# A nanobody against an acidic, aromatic face of a gamma-glutamylcyclotransferase family protein

This site posed a mixed chemical problem: exposed aromatic rings lay among many aspartates and glutamates. Rings offer surface for nonpolar packing, but nearby carboxylates are costly to bury without hydrogen bonds or counter-charges. The target was a gamma-glutamylcyclotransferase family protein from Seleniivibrio, possibly one domain of it. All structures and outcomes here came from prediction, so real binding may differ.

Target: MKKIFVYGSLMSGLDTDGNMNGAKLVHADCRTLHKYAMYIYEDYPFIFEGRSNYQIKGELYEVPADVLKHLDAYEGDFYFRKLAEIECGEETVSAFVYFGRGHFFGMKEVKGGDYRAFRGKDGN

Starting nanobody: EVQLVESGGGQVETGGSLRLSCQASGSTFSEYAAAWFRQRPGKEREFVATINSSGSIITYGSSVKGRFTISRDNAKSTVYLQMNSLKPEDTAVYYCYAKRLSNKSWGQGTQVTVSS

Backbone model:
């Protein structure tokens, strides 16, 4: 089992296609230790290391190794994966995180780094 | 938007082979990641094989690795699943899936039945 932090469409209640089947939710209320910036491109969120604006809110999962490899292929055109430190309550753990490839020019910022809240207020 | 049509399913004996094809409509299919999923009787849908848009990243579920091969031909807008050394446990409905960010599509599925 590998630890992964998700902050977008793979979060609980948002993964309707079963891409996280076989994963175990460890903690639903986590954030990255370090600050990043979150942007939206074609309705998907991307975080980038180039700006340190806020901690990214998300969820911590444990996934089987073959599910992680599926996610690498599934996300690999737009994201790359690396380890980052994740705060979950009073603990800090190392987990894999998908970061956006390329540049964020022209993308809409999700201020505060909370994609679930961003989607929830888009009521029009 | 991409629409997907699977073909090549059917009945085969244990140890046999089948080749599934997934024909995509639309000239933009080369920008999509593609995958085969399957749903075995009484089970949740599970990933079988995944290939990114260029074909440079390919992965398999542990139960099919070494027996199944995913490939794509972007000029023909087609994704394939070569299934060798088939077992009764491979009996399932196989679904083609394509995704580019929020744009995603499922095929209707094709039945594969492996008799003992």
């Amino acid at each position: 089992m590998k630890k992964i932090f998700v902050y977008g469409s793979l979060m609980s209640g948002l993964d309707t296609d079963g891409n996280m089947n076989g994963a175990k939710l460890v903690h639903a209320d986590c954030r990255t230790l370090h600050k990043y910036a979150m942007y939206i491109y074609e309705d998907y969120p991307f975080i980038f290391e180039g700006r340190s604006n806020y901690q990214i809110k998300g969820e911590l999962y444990e996934v089987p190794a073959d599910v992680l490899k599926h996610l690498d292929a599934y996300e690999g055109d737009f994201y790359f994966r690396k380890l980052a430190e994740i705060e979950c309550g009073e603990e800090t753990v190392s987990a894999f995180v998908y970061f956006g490839r390329g540049h964020f020019f022209g993308m809409k910022e999700v201020k505060g780094g909370d994609y679930r809240a961003f989607r929830g207020k888009d009521g029009n | 938007e991409v629409q997907l049509v699977e073909s090549g399913g059917g009945q085969v004996e244990t140890g046999g082979s089948l080749r599934l094809s997934c024909q995509a409509s639309g000239s933009t299919f080369s920008e999509y990641a593609a995958a085969w999923f399957r749903q075995r009787p009484g089970k949740e849908r599970e990933f079988v094989a995944t290939i990114n848009s260029s074909g440079s990243i390919i992965t398999y579920g542990s139960s099919v690795k070494g027996r199944f091969t995913i490939s794509r031909d972007n000029a023909k807008s087609t994704v394939y699943l070569q299934m060798n050394s088939l077992k009764p446990e491979d009996t399932a409905v196989y679904y083609c899936y394509a995704k580019r960010l929020s744009n995603k599509s499922w095929g209707q599925g094709t039945q594969v039945t492996v008799s003992s």

Numbering ran sequentially along each chain, with no antibody scheme. Every swap was in the binder, and each mutant was built on and compared with the template, the best design so far.

At the start, the binder's CDR3 lay against the target's Y41, Y44, F46 and F78. CDR2 and the framework covered the target helix carrying K69, H70 and A73, and CDR2 also reached the target's D77.

## CDR2 and the tip of CDR3

S to N at position 53 was predicted to be helpful. This CDR2 serine had hydrogen-bonded to the target's D77, whereas asparagine bonded to that residue's backbone and packed against it. The binder's S54 gained a bond to D77 and its K99 one to the target's Y74 backbone, although a few contacts elsewhere disappeared. The longer neutral amide probably suited this acidic loop, and the mutant became the template.

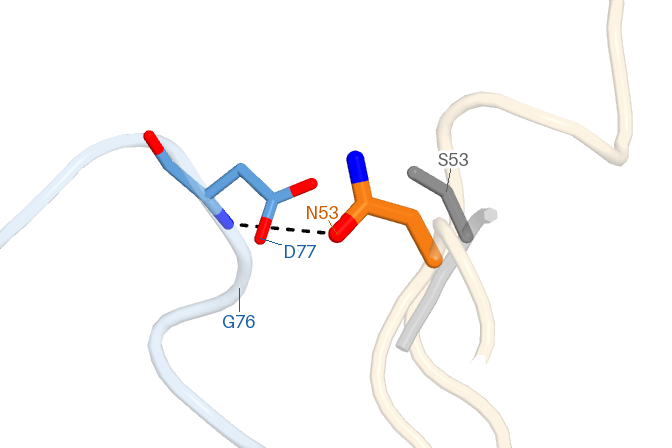
S to N at position 53 beside the target's G76 and D77, with the old side chain gray, the new one orange and target residues blue. The close-ups each come from a single predicted structure, whose polar contacts are dashed; the text goes by what most predictions agree on, which may be fewer bonds.

Y to L at position 97 with L to V at position 101 scored below the template. In CDR3, leucine 97 still packed on the target's Y74 but lacked tyrosine's hydrogen bond and packing with D17. The shorter valine 101 no longer reached the target's E42 and Y44. Either loss could have mattered.

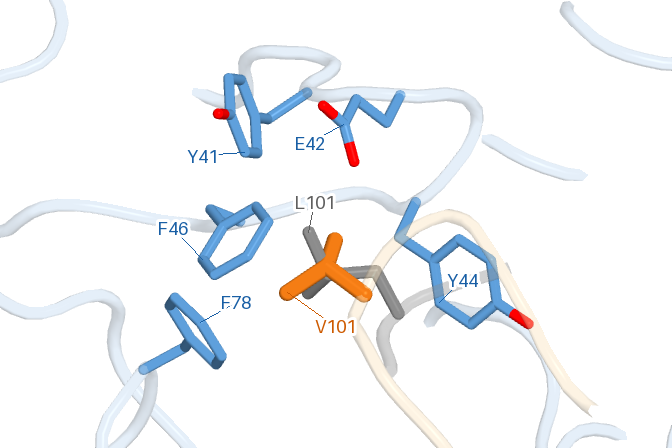
L to V at position 101 among the target's Y41, E42, Y44, F46 and F78.

With S to A at position 102, predicted binding was improved. This CDR3 residue gave up a hydrogen bond to the target's E42 backbone and packed against D43 instead. Apparently a methyl group fitted here well enough to make the hydroxyl dispensable. The swap was carried forward.

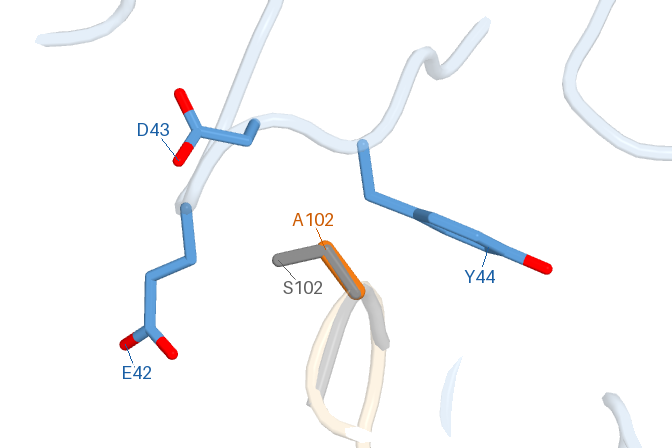
S to A at position 102 near the target's E42, D43 and Y44.

N to D at position 53 plus A to W at position 102 was strongly disfavored by the calculation, which found no reliable binding arrangement. Aspartate would have brought a like charge to the target's D77, and tryptophan a large ring system where alanine had met D43. Their effects could not be separated.

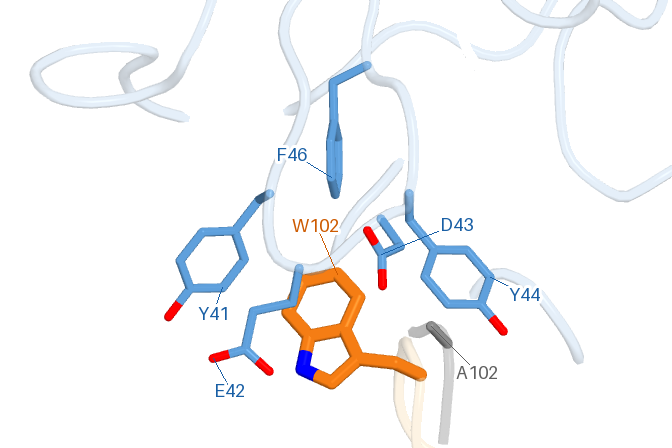
A to W at position 102 with the target's Y41, E42, D43, Y44 and F46.

## CDR1 and the margins of the interface

E to L at position 31 reduced predicted binding. Neither side chain at this CDR1 position made lasting contact with the target, so the contacts did not explain the drop.

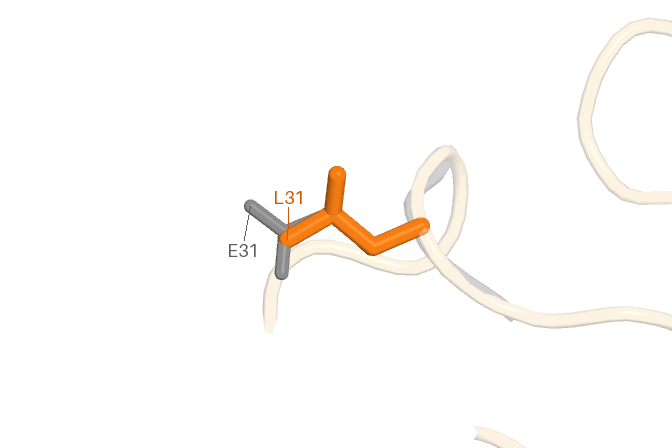
E to L at position 31, with no target residue close enough to draw.

T to D at position 59 together with A to D at position 102 was predicted to be very harmful, leaving no dependable model of the complex. The CDR2 threonine had packed on the target's K69 and H70. Aspartate 102 would have faced the target's E42 and D43, a plausible source of repulsion, but neither swap was tested alone.

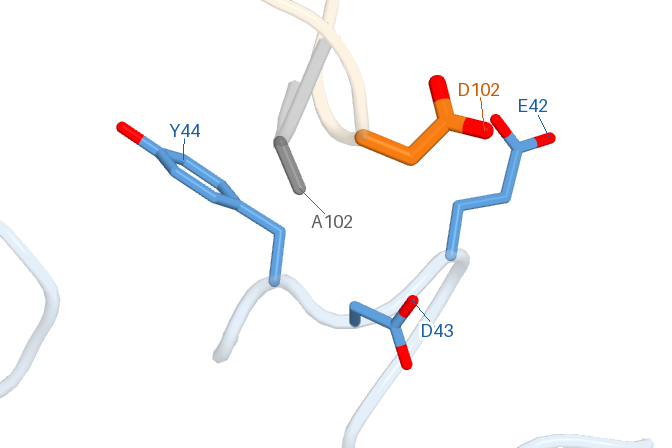
A to D at position 102, laid onto the earlier design's pose near the target's E42, D43 and Y44.

T to I at position 28 left predicted binding essentially unchanged. This CDR1 position had no steady contact with the target before or after, and the template kept threonine.

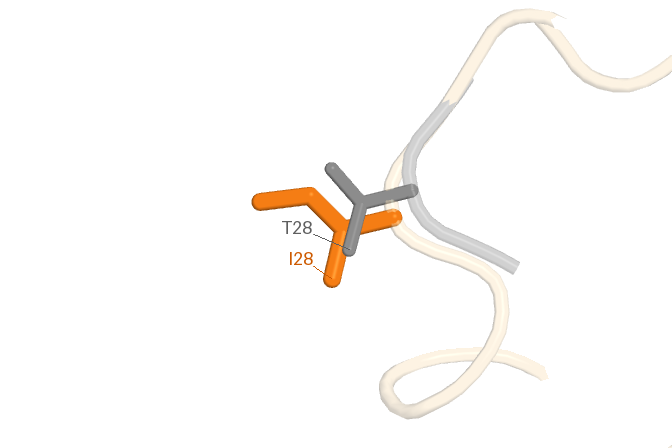
T to I at position 28, with no target residue within drawing range.

A to M at position 34 with I to L at position 51 was favored by the calculation. Position 34 in CDR1 stayed clear of the target, and the new leucine in CDR2 only grazed the target's A73. Better packing within the nanobody may have supported the loops, but the contacts offered little explanation and neither swap could be credited alone. Both entered the template.

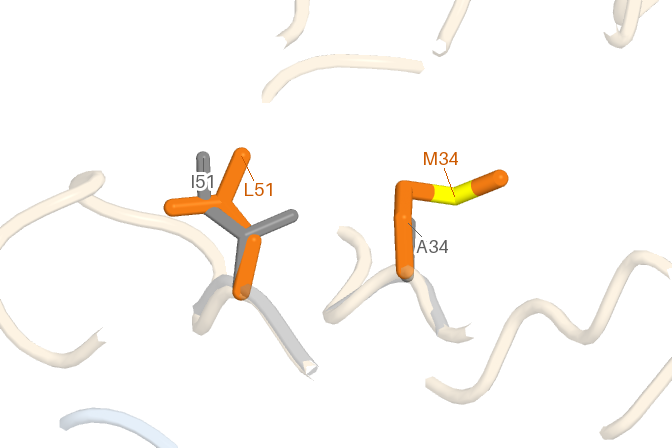
I to L at position 51 and A to M at position 34, with no target residue near enough to show.

## The aromatic patch and the H70 helix

A to V at position 102 scored below the template. Valine kept the contact with the target's D43 and added one with Y44, so touching more was no guarantee of improvement. Taken with the other variants here, this suggested a preference for a very small nonpolar side chain.

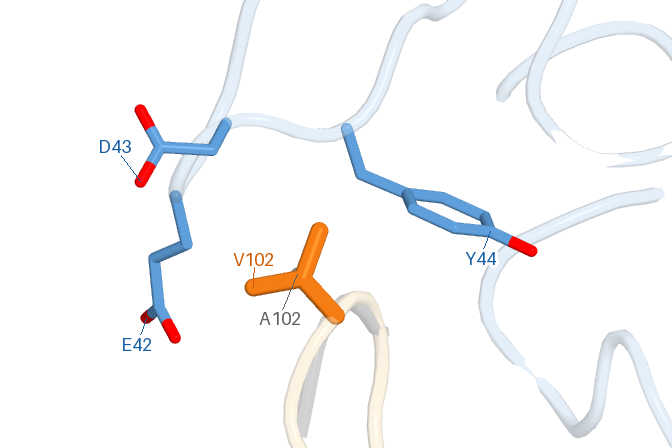
A to V at position 102 beside the target's E42, D43 and Y44.

For K to E at position 99 combined with L to M at position 101, predicted binding was sharply reduced and no trustworthy pose emerged. The CDR3 lysine had packed and hydrogen-bonded with the target's Y44 and Y74 and formed a salt bridge with E75. Glutamate reversed that charge, while methionine replaced the leucine in the aromatic patch. Either could have been responsible.

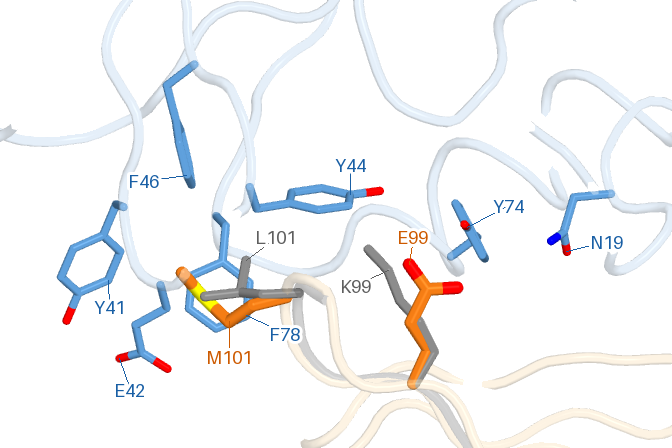
K to E at position 99 and L to M at position 101, laid onto the earlier design's pose near the target's Y41, Y44, F46, Y74 and F78.

The calculation disfavored T to S at position 50. Serine preserved this CDR2 residue's hydrogen bond to the target's H70 but lost the packing on H70 and A73. Since the two side chains differ by one methyl group, that small nonpolar contact probably mattered.

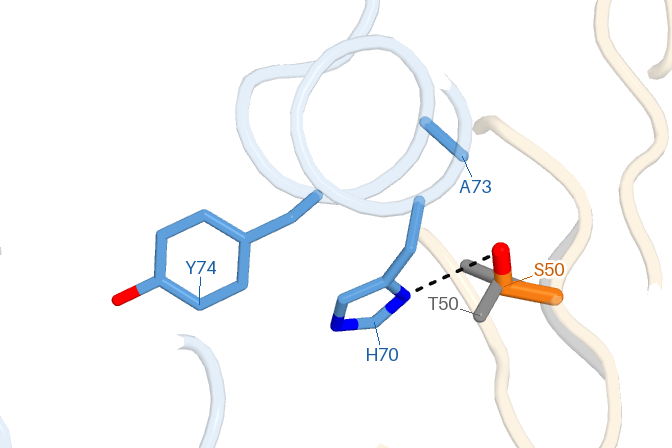
T to S at position 50 against the target's H70, A73 and Y74.

T to F at position 59 scored far below the template and could not be placed on the target with confidence. Threonine had rested against the target's K69 and H70, where a phenyl ring may have been too bulky to fit.

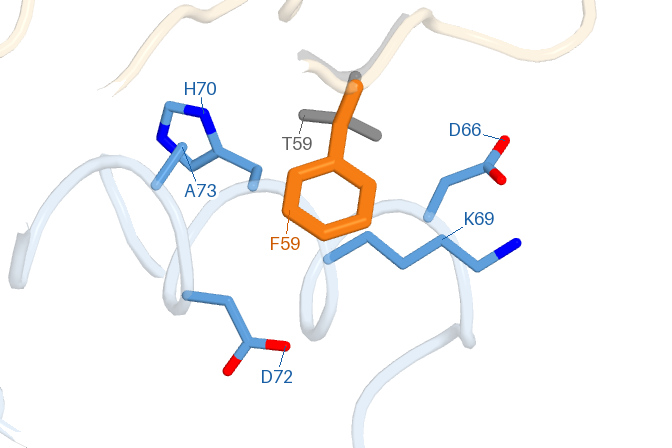
T to F at position 59 with the target's D66, K69, H70, D72 and A73.

L to I at position 101 was predicted to be very harmful. Isoleucine touched the same target residues as leucine: Y41, E42, Y44, F46 and F78. However, the binder's K99 lost its hydrogen bond to the target's Y44, and its A102 shifted from the target's D43 to Y44. Branching nearer the backbone may have displaced the loop, making shape important even between isomers.

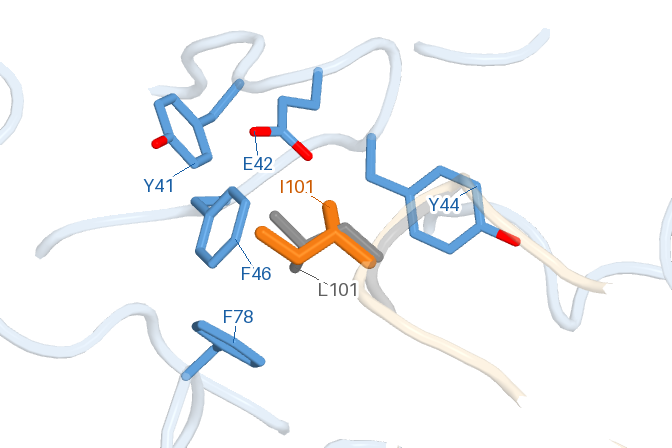
L to I at position 101 amid the target's Y41, E42, Y44, F46 and F78.

## The acidic rim and Y74

Predicted binding was reduced by S to Y at position 54. Tyrosine kept the hydrogen bond to the target's D77 and added packing, but the binder's N52 and N53 lost their bonds to that residue. The ring seemed to win one contact at the expense of a shared CDR2 network.

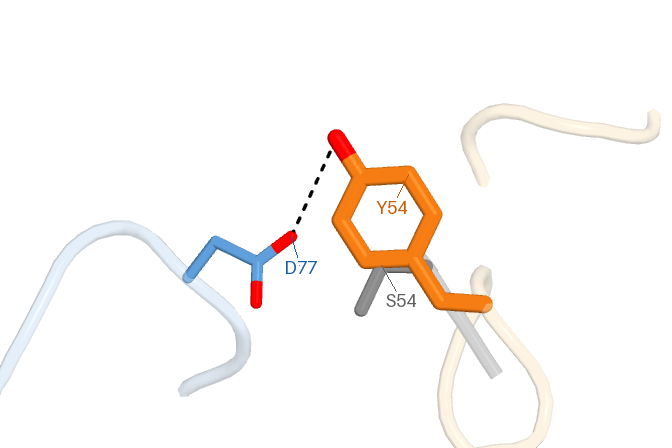
S to Y at position 54 next to the target's D77.

K to N at position 99 was predicted to be harmful. Asparagine still packed on the target's Y74 and bonded to its backbone, but lost the Y44 contacts and the E75 salt bridge. A new bond from the binder's K104 to the target's Y44 apparently did not compensate. Both lysine's reach and its charge probably counted.

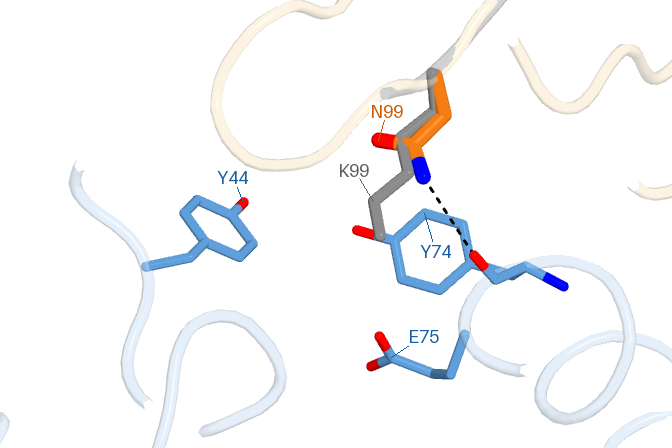
K to N at position 99 with the target's Y44, Y74 and E75.

A to Y at position 33 greatly reduced predicted binding, and no convincing complex was found. This CDR1 alanine had only brushed the target's A73 and Y74. That light contact may have marked a gap too narrow for a ring.

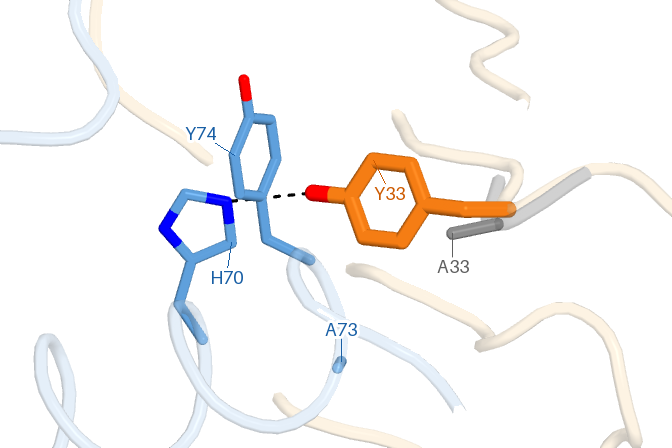
A to Y at position 33 facing the target's H70, A73 and Y74.

T to S at position 50 with L to M at position 101 scored far below the template, without a reliable pose. The pair altered the contacts with both the target's H70 and its aromatic patch. Serine 50 alone had cost less, which suggested that the flexible methionine added to the damage, though it was never tested singly.

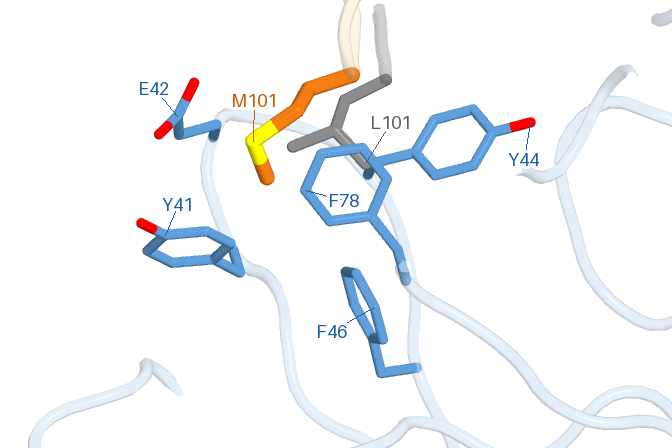
L to M at position 101, laid onto the earlier design's pose among the target's Y41, E42, Y44, F46 and F78.

R to E at position 100 was strongly disfavored by the calculation. The CDR3 arginine had formed a salt bridge with the target's E42 and packed on F78. Glutamate lost both and placed a negative charge near E42, probably turning attraction into repulsion.

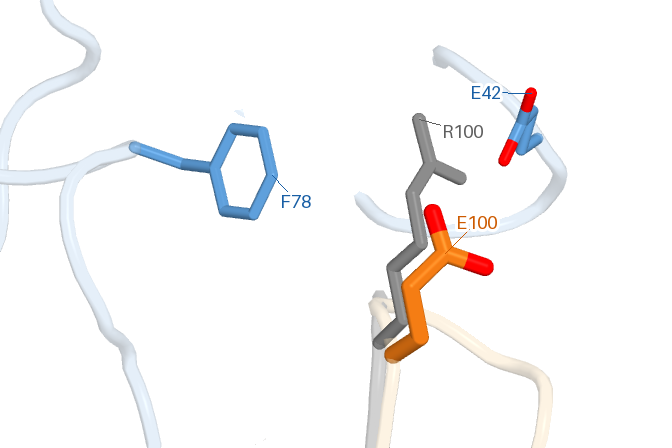
R to E at position 100 beside the target's E42 and F78.

## The whole interface

The best design carried S to N at position 53, S to A at position 102, A to M at position 34 and I to L at position 51. It scored far above the starting nanobody, although its predicted interface was only moderately confident.

Final nanobody: EVQLVESGGGQVETGGSLRLSCQASGSTFSEYAMAWFRQRPGKEREFVATLNNSGSIITYGSSVKGRFTISRDNAKSTVYLQMNSLKPEDTAVYYCYAKRLANKSWGQGTQVTVSS

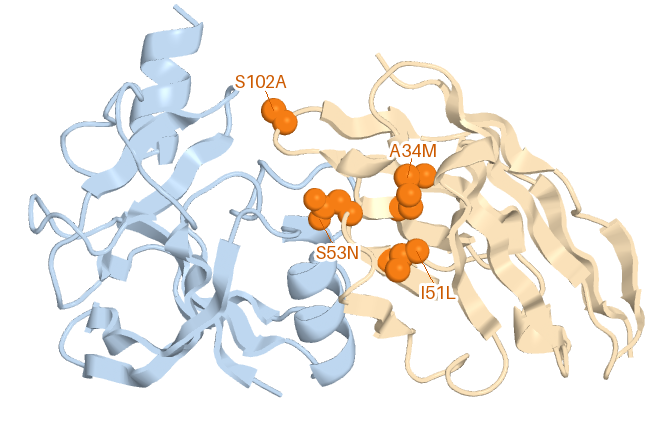
The final complex, with the target pale blue, the binder pale orange and side chains that differ from the start as orange spheres.

In CDR3, the predictions favored leucine at binder position 101 for the aromatic patch and alanine at 102. They favored long, positive side chains at 99 and 100, matched to the target's E75 and E42. The binder's Y97, K104 and W106 engaged the target's D17 in the model, though none was tested alone.

In CDR2, the calculation preferred compact threonines at 50 and 59 against the target's helix, and neutral hydrogen-bonding residues at 53 and 54 around its D77. Methionine 34 and leucine 51 were favored as a pair.

The predictions argued against negative charges facing the acidic rim, aromatic rings at binder positions 33, 54 and 59, and side chains branched near the backbone at 101 and 102.